Scientist: The target is a response regulator transcription factor from unclassified Nitrospirota, possibly just one domain of it: MSQIRVLLVDDSDMFLKVEERWLSKDPRVQIVGRTDSGQKAVEHVTRLSPDLVLMDVTIADMDGLETARKIKAKPGAPRIVLVTIETDASLRTEAYAIKVDGFLAKAQMSTDLLPLIQRLFPDS

The starting minibinder is: SIDELVEKYVDKFRDRAAELKPDELSALKKFVKQQLEKAKEKGITDEEAIERAALGFIDWYIRALLD

Backbone model:
């Protein structure tokens, strides 16, 4: 089976640990990095060439939308999924202009995270 | 208060939360409190969305540790 190389970006160690433990349920997923910094996330994408970035919209040092914009501006950009408390129309419009690949509501991580990965990486 | 909201949200899962080790339960309450404080600091005012996010994470945490 091909690996899905995932970078996790969130400024909460607890959220990252739960996310990582949950993702281990999918044997195709390999966590290639974790960071609490939007600036480091941009650097990690270049260095690690992940297939997917799961990123909290509200990271401490940089707006998650701005981080996503910087990542998508580079050749060979990964798929980007934003994680957020709510997905109002304004956030959705800005995210689609940047061409992010999806959203996850924090309320629905347990039900939606793994199916979303299957949708973005079918037949893997 | 935020402390009262944390207890209210965790209490909705009391049967499953009782299966957590004390340190796991304490860590969960700290995290929920931090997220409520972060939402307030960022100006998020949709109380229903905040509640849904908190409840969803508590469920997720419990499932990740116990299931």
């Amino acid at each position: 089976m091909s690996q899905i190389r995932v970078l996790l970006v969130d400024d909460s160690d607890m959220f990252l640990k739960v996310e990582e433990r949950w993702l281990s349920k999918d044997p195709r997923v390999q966590i290639v990095g974790r960071t609490d910094s939007g600036q480091k996330a941009v650097e990690h994408v270049t260095r690690l060439s992940p297939d997917l970035v799961l990123m909290d919209v509200t990271i401490a040092d940089m707006d998650g939308l701005e981080t996503a914009r910087k990542i998508k501006a580079k050749p060979g950009a990964p798929r980007i999924v934003l994680v957020t408390i709510e997905t109002d129309a304004s956030l959705r419009t800005e995210a689609y202009a940047i061409k992010v690949d999806g959203f996850l509501a924090k309320a629905q991580m347990s039900t939606d995270l793994l199916p979303l990965i299957q949708r973005l990486f079918p037949d893997s | 208060s935020i402390d009262e909201l944390v207890e209210k949200y965790v209490d909705k899962f009391r049967d499953r939360a009782a299966e957590l080790k004390p340190d796991e339960l304490s860590a969960l309450k700290k995290f929920v409190k931090q997220q409520l404080e972060k939402a307030k600091e960022k100006g998020i005012t949709d109380e229903e969305a905040i509640e849904r996010a908190a409840l969803g994470f508590i469920d997720w945490y419990i499932r990740a540790l116990l299931d």

How does it sit?

Colleague: Its second and third helices face the target. Binder Phe31, Phe57, Trp60 and Tyr61 cover a hydrophobic patch around target Met14, Phe15, Val18 and Trp22, while binder Gln35 hydrogen-bonds to target Lys106. Every structure and outcome here is computed, with no experimental confirmation.

Scientist: Binder Lys38 forms salt bridges with target Asp11 and Asp56, Phe57 rests on target Phe15 and Val18, and Leu65 grazes target Arg21. How does affinity respond to changing lysine 38 to tyrosine, phenylalanine 57 to leucine and leucine 65 to isoleucine?

Colleague: Predicted affinity rises sharply, and this variant becomes the parent. Tyr38 hydrogen-bonds to target Asp56 and Thr58, Leu57 meets target Phe15 and Lys106, and Ile65 leans on target Arg21. Any of these could contribute.

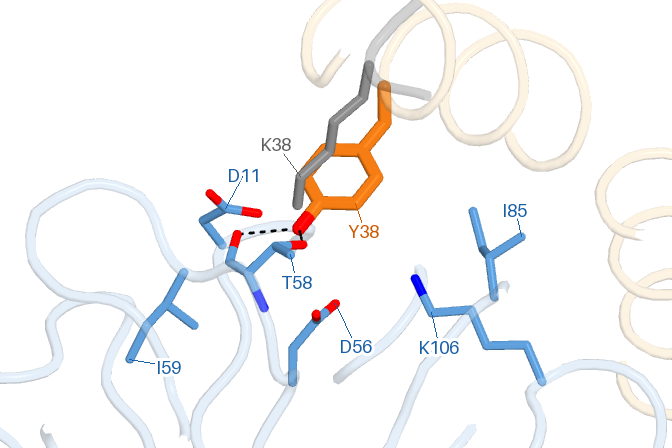
Lysine 38 to tyrosine, with the old side chain gray, the new one orange, and target residues including Asp11, Asp56 and Thr58 blue. Only one of the repeated predictions is pictured each time, with dashes for its possible hydrogen bonds; some don't hold up in repeat predictions, and the text doesn't count them.

Scientist: Say we change glutamine 34 to tryptophan, tyrosine 38 to leucine and tryptophan 60 to leucine. Gln34 skims target Ser12 and Met14, Tyr38 makes those hydrogen bonds, and Trp60 spans target Phe15, Val18, Glu19, Trp22, Met109 and Ser110. Gain, loss or neither?

Colleague: A large predicted loss, so the parent stays. Trp34 reaches target Asp11 and Ser12, but Leu38 cannot hydrogen-bond and Leu60 misses target Phe15 and Glu19, which probably costs more.

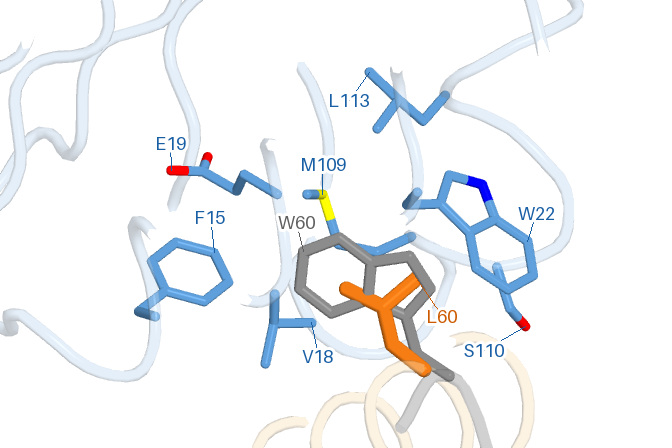
Tryptophan 60 to leucine, beside target Phe15, Glu19 and Trp22.

Scientist: Predict complex formation with aspartate 23 to glutamate, glycine 56 to arginine and isoleucine 65 to leucine. Asp23 has no lasting contact, Gly56 brushes target Lys106 and Ala107, and Ile65 meets target Arg21.

Colleague: It is predicted to be strongly disfavoured. Arg56 presses on target Ala107, the binder shifts, and Tyr38 loses its bond to target Asp56. Position 56 may have little room.

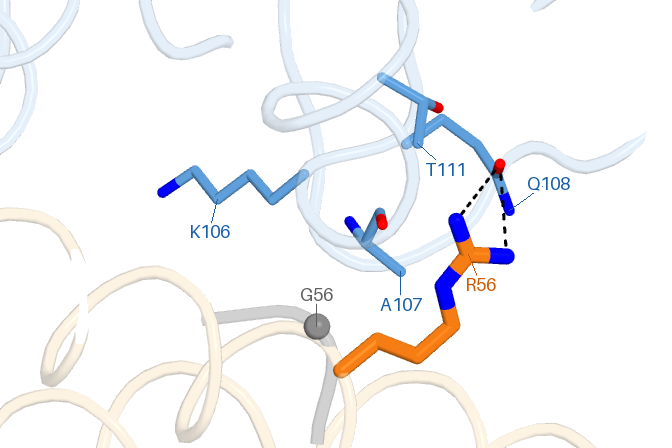
Glycine 56 to arginine, near target Lys106 and Ala107.

Scientist: Describe the effect of glutamine 35 to isoleucine, leucine 57 to phenylalanine and tryptophan 60 to phenylalanine. Gln35 hydrogen-bonds to target Ser12 and Lys106, Leu57 touches target Phe15 and Lys106, and Trp60 covers the hydrophobic patch.

Colleague: Predicted affinity falls steeply. Ile35 trades hydrogen bonds for contact with target Ile85, Phe60 misses target Glu19, and the binder moves, separating Tyr38 from target Asp56. Lost polar contacts are a plausible cause.

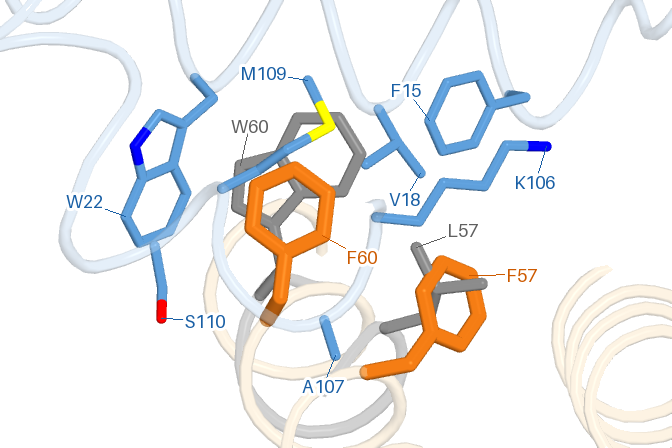
Tryptophan 60 and leucine 57 each to phenylalanine, with target Phe15, Trp22 and Lys106.

Scientist: Suppose those same changes at 57 and 60 come instead with glycine 56 to arginine, at the edge of target Lys106 and Ala107. Gain or loss?

Colleague: A large loss in the prediction. Arg56 only grazes target Ala107, and the shifted binder loses the bonds from Gln35 to target Lys106 and from Tyr38 to target Asp56. Changes in one helix apparently disturb its neighbour's contacts.

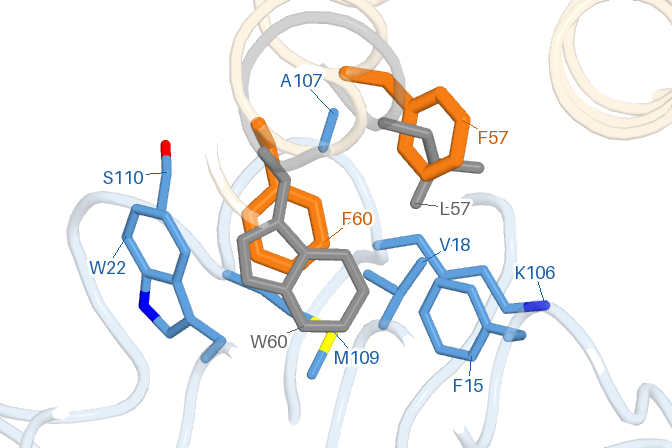
Leucine 57 and tryptophan 60 each to phenylalanine, with target Phe15, Val18 and Met109.

Scientist: What about complex formation with tyrosine 38 to phenylalanine, alanine 53 to glycine and aspartate 67 to asparagine? Tyr38 bonds to target Asp56 and Thr58, Ala53 sits on target Ile85, and Asp67 skims target Lys25.

Colleague: It is predicted to be heavily disfavoured. No reliable arrangement emerges, so contacts cannot explain it. Removing the tyrosine hydroxyl or loosening a helix with glycine could each hurt.

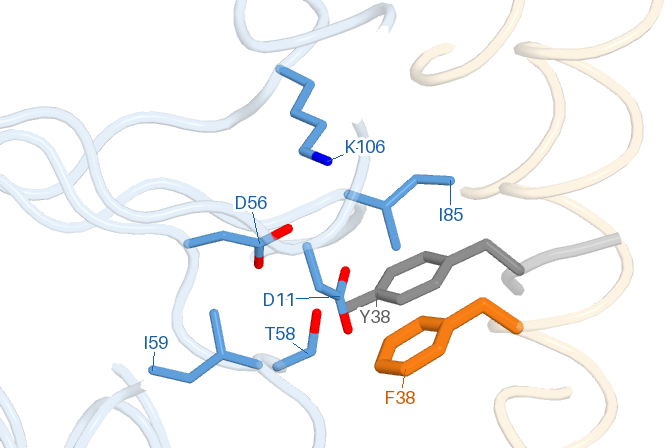
Tyrosine 38 to phenylalanine, with target Asp56 and Thr58.

Scientist: How does affinity respond to phenylalanine 31 to leucine, arginine 52 to lysine and glycine 56 to lysine? Phe31 covers target Met14, Phe15 and Val18, while the others lightly touch target Ala107.

Colleague: Predicted affinity drops sharply. Leu31 keeps only target Phe15, and the binder shifts, breaking hydrogen bonds from its Gln35 and Tyr38. Reduced hydrophobic coverage or crowding at 56 may be responsible.

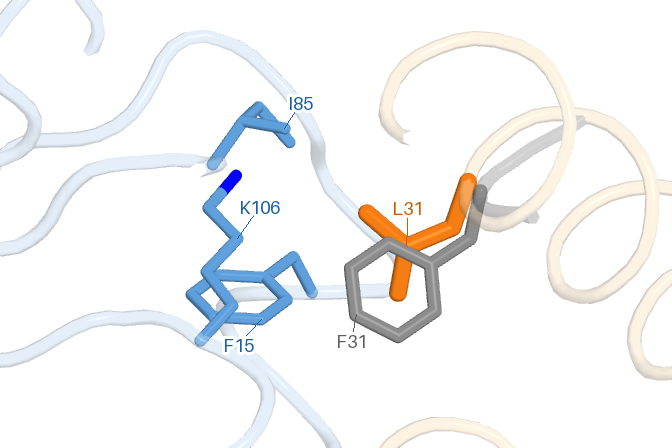
Phenylalanine 31 to leucine, with the old binder overlaid on the new pose near target Phe15, Ile85 and Lys106.

Scientist: Say we make aspartate 23 to glutamate and tyrosine 38 to arginine. Asp23 has no stable partner, and Tyr38 bonds to target Asp56 and Thr58. Gain, loss or neither?

Colleague: A predicted gain, and both changes pass into the parent. Arg38 lies against target Asp11 and forms a salt bridge with it. Glu23 still lacks a partner, so the likelier cause is arginine's long, positive side chain suiting this acidic site.

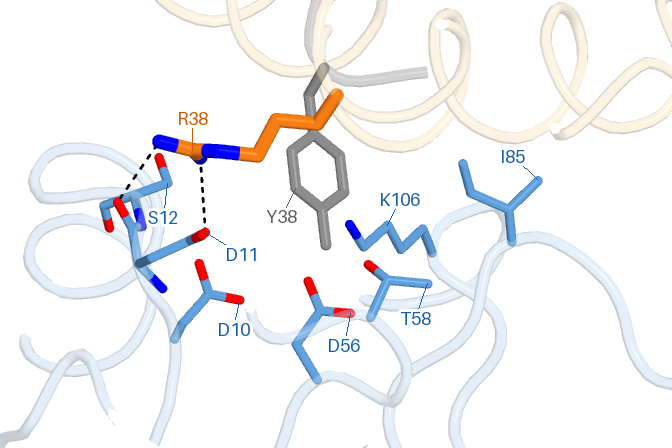
Tyrosine 38 to arginine, among target Asp10, Asp11 and Asp56.

Scientist: Predict complex formation with glutamine 35 to asparagine, glycine 56 to leucine and tyrosine 61 to phenylalanine. Gln35 bonds to target Lys106, Gly56 brushes that lysine, and Tyr61 covers target Met14 and Val18.

Colleague: Strongly disfavoured, by prediction. The shorter Asn35 loses its bond, Phe61 loses target Met14, and Leu56 meets target Ala107. Binder Ala53 and Leu57 also lose contacts, suggesting that bulk at 56 props the helix away.

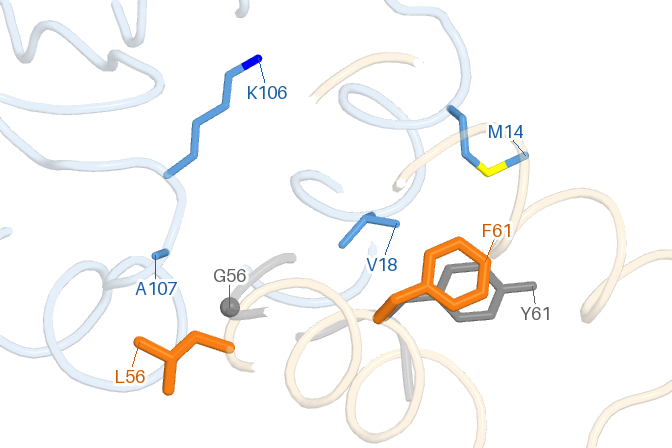
Tyrosine 61 to phenylalanine and glycine 56 to leucine, with target Met14, Val18 and Ala107.

Scientist: Describe affinity after alanine 53 to serine and tryptophan 60 to phenylalanine. Ala53 touches target Ile85, and Trp60 spans the hydrophobic patch.

Colleague: Predicted affinity falls a long way. Yet Ser53 hydrogen-bonds to the backbone of target Ile85, and Phe60 keeps tryptophan's partners while adding target Leu113. The contacts don't explain this one.

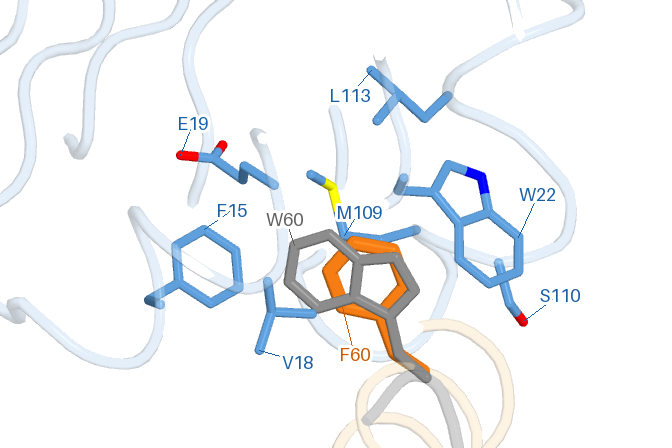
Tryptophan 60 to phenylalanine, with target Phe15, Trp22 and Leu113.

Scientist: Suppose we make glutamate 23 to aspartate, isoleucine 44 to glutamate and glycine 56 to asparagine. Glu23 has no regular contact, Ile44 rests on target Ile85, and Gly56 skims target Lys106 and Ala107. Gain or loss?

Colleague: A large computed loss. Glu44 leaves target Ile85, Asn56 meets target Ala107, and binder Asp59 loses its hydrogen bond to target Ser110. A charge probably suits that hydrophobic contact poorly, though 56 may share the blame.

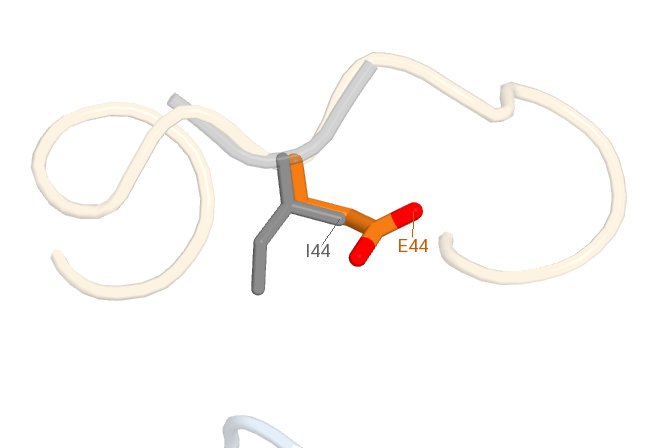
Isoleucine 44 to glutamate, with the old binder overlaid on the new pose and no target residue near enough to draw.

Scientist: How does the complex fare with phenylalanine 31 to tyrosine, lysine 42 to glutamate and alanine 53 to proline? Phe31 covers target Met14 and Phe15, Lys42 touches target Thr58 and bonds to the target's Ile59 backbone, and Ala53 meets target Ile85.

Colleague: Its formation is predicted to be strongly disfavoured. Tyr31 adds a hydrogen bond to target Lys106, but Glu42 and Pro53 make only glancing contact. Proline likely distorts the helix, and glutamate cannot replace lysine as a hydrogen-bond donor.

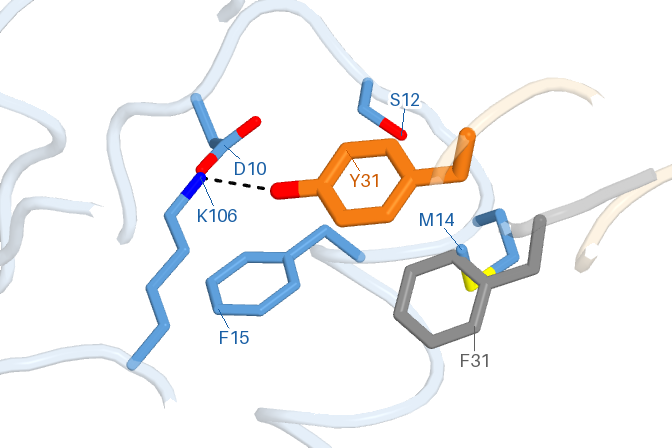
Phenylalanine 31 to tyrosine, with target Met14, Phe15 and Lys106.

Scientist: What happens to affinity with alanine 53 to serine and leucine 57 to phenylalanine? Ala53 sits on target Ile85, and Leu57 on target Phe15 and Lys106.

Colleague: Predicted affinity falls sharply. Ser53 keeps its partner, while Phe57 covers target Met14, Phe15 and Val18. Binder Lys42, Ile44 and Asp59 all lose contacts, so the ring may fit locally at the expense of the wider interface.

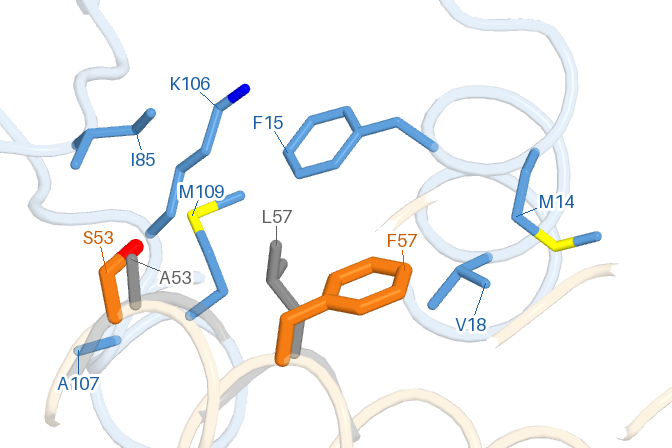
Leucine 57 to phenylalanine and alanine 53 to serine, with target Phe15, Ile85 and Lys106.

Scientist: Say we make arginine 38 to lysine, alanine 53 to glutamine and tyrosine 61 to phenylalanine. Arg38 pairs with target Asp11, Ala53 touches target Ile85, and Tyr61 covers target Met14 and Val18. Gain or loss?

Colleague: A predicted loss. Lys38 bridges to target Asp10, Asp11 and Asp56, and Gln53 bonds to the target backbone. However, Lys38 nears the positive target Lys106, and Phe61 loses target Met14. Repulsion and lost packing may outweigh the new bonds.

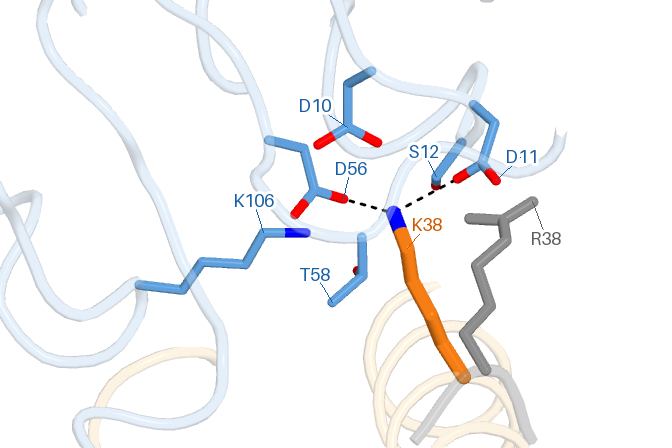
Arginine 38 to lysine, with target Asp10, Asp11, Asp56 and Lys106.

Scientist: Predict complex formation with lysine 42 to tyrosine, aspartate 46 to arginine and arginine 63 to tryptophan. Lys42 engages target Thr58 and Ile59, Asp46 lies near the like-charged target Glu86, and Arg63 rests on target Trp22.

Colleague: It is expected to be greatly disfavoured, although Arg46 forms a salt bridge with target Glu86 and Trp63 spreads across target Arg21, Trp22 and Lys25. Lost hydrogen bonds to target Ile59 and Ser110 offer at best a partial explanation.

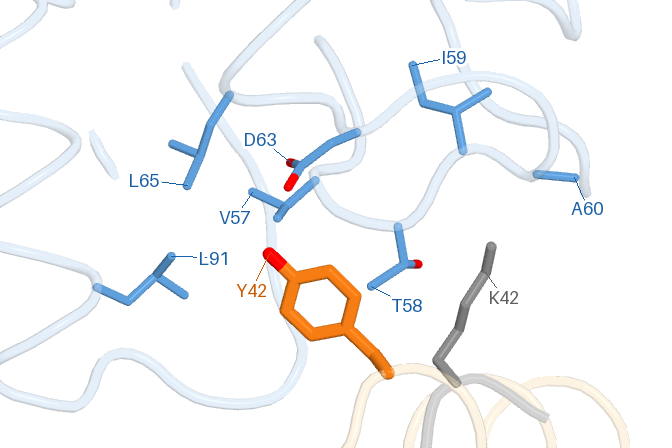
Lysine 42 to tyrosine, with target Val57, Thr58 and Ile59.

Scientist: Describe affinity after arginine 38 to glutamine, leucine 57 to phenylalanine and isoleucine 65 to lysine. Arg38 pairs with target Asp11, Leu57 meets target Phe15 and Lys106, and Ile65 now just grazes target Arg21.

Colleague: Predicted affinity drops steeply. Phe57 covers target Met14, Phe15 and Val18, but Gln38 and Lys65 find no lasting partner, and Gln35 loses its bond to target Lys106. The missing salt bridge probably contributes.

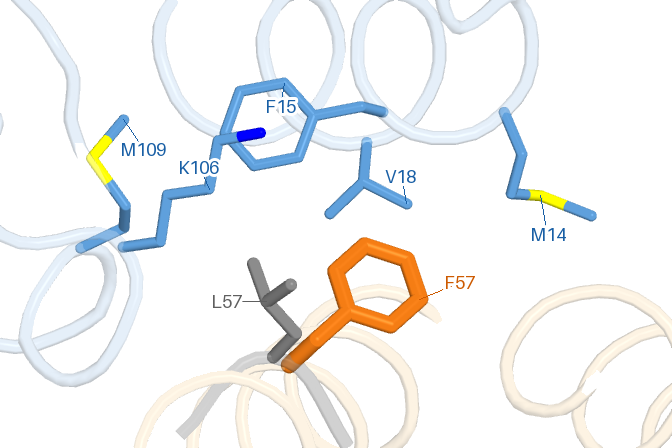
Leucine 57 to phenylalanine, with target Met14, Phe15 and Val18.

Scientist: Suppose we make arginine 52 to alanine, alanine 53 to leucine and isoleucine 65 to phenylalanine. Arg52 skims target Ala107, Ala53 rests on target Ile85, and Ile65 brushes target Arg21. Gain or loss?

Colleague: A predicted gain, giving a new parent. Leu53 lies against target Lys106, and Phe65 against target Val18 and Arg21. Binder Phe31 regains target Val18, though Leu57 leaves target Phe15. Larger nonpolar side chains plausibly fill spare space, but no single change can take the credit.

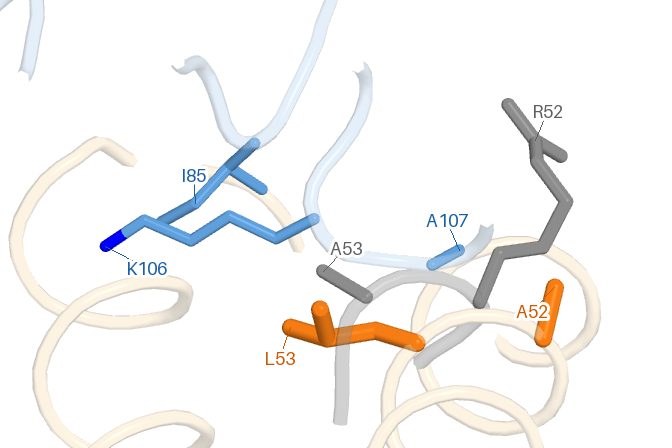
Alanine 53 to leucine and arginine 52 to alanine, with target Ile85, Lys106 and Ala107.

Scientist: Predict complex formation with arginine 38 to tyrosine, tryptophan 60 to glutamate and phenylalanine 65 to aspartate. Arg38 engages target Asp11 and Ser12, Trp60 spans the hydrophobic patch, and Phe65 covers target Val18 and Arg21.

Colleague: It is predicted to be strongly disfavoured, with no dependable placement to inspect. Replacing aromatic rings with acids probably sacrifices packing and puts charge against a largely nonpolar surface.

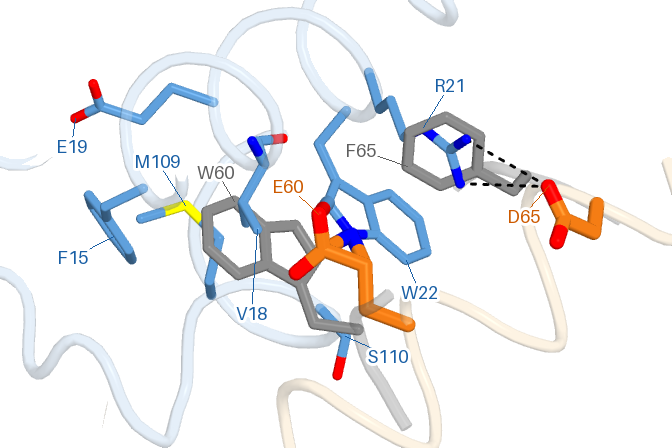
Tryptophan 60 to glutamate and phenylalanine 65 to aspartate, with target Val18, Arg21 and Trp22.

Scientist: Which design comes out best overall?

Colleague: The one carrying Glu23, Arg38, Ala52, Leu53, Leu57 and Phe65. It has a confidently modelled interface and is predicted to bind far better than the start: SIDELVEKYVDKFRDRAAELKPEELSALKKFVKQQLERAKEKGITDEEAIEALALGLIDWYIRAFLD

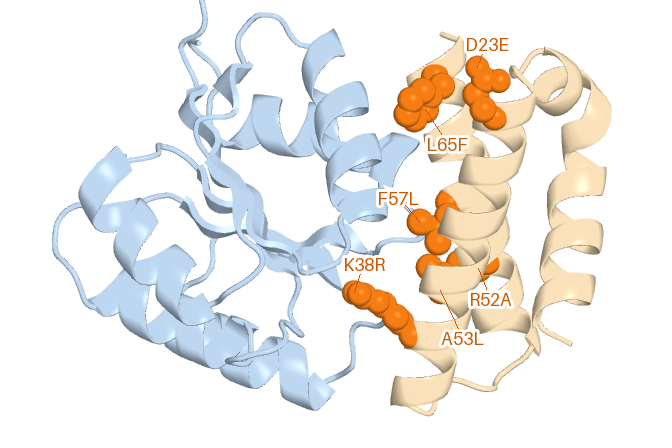
The final complex, with the target pale blue, the binder pale orange, and side chains that differ from the start as orange spheres.

Scientist: So what does this target want from a binder?

Colleague: The predictions favour aromatic coverage of target Met14, Phe15, Val18 and Trp22 by binder Phe31, Trp60, Tyr61 and Phe65. At the polar site, they favour arginine at binder position 38 against target Asp11, supported by Gln35 bonding to target Lys106 and Lys42 resting on target Thr58. Aliphatic side chains complete the fit, with binder Ile44 on target Ile85, and binder Leu53 and Leu57 along target Lys106.

They argue against replacing the binder's Gly56 or Trp60, restoring phenylalanine at 57, putting serine, glycine or proline at 53, or placing acids at hydrophobic contacts. These preferences are inferred from combined changes, so weigh the whole interface: a new hydrogen bond or salt bridge often accompanies weaker predicted binding when other contacts give way.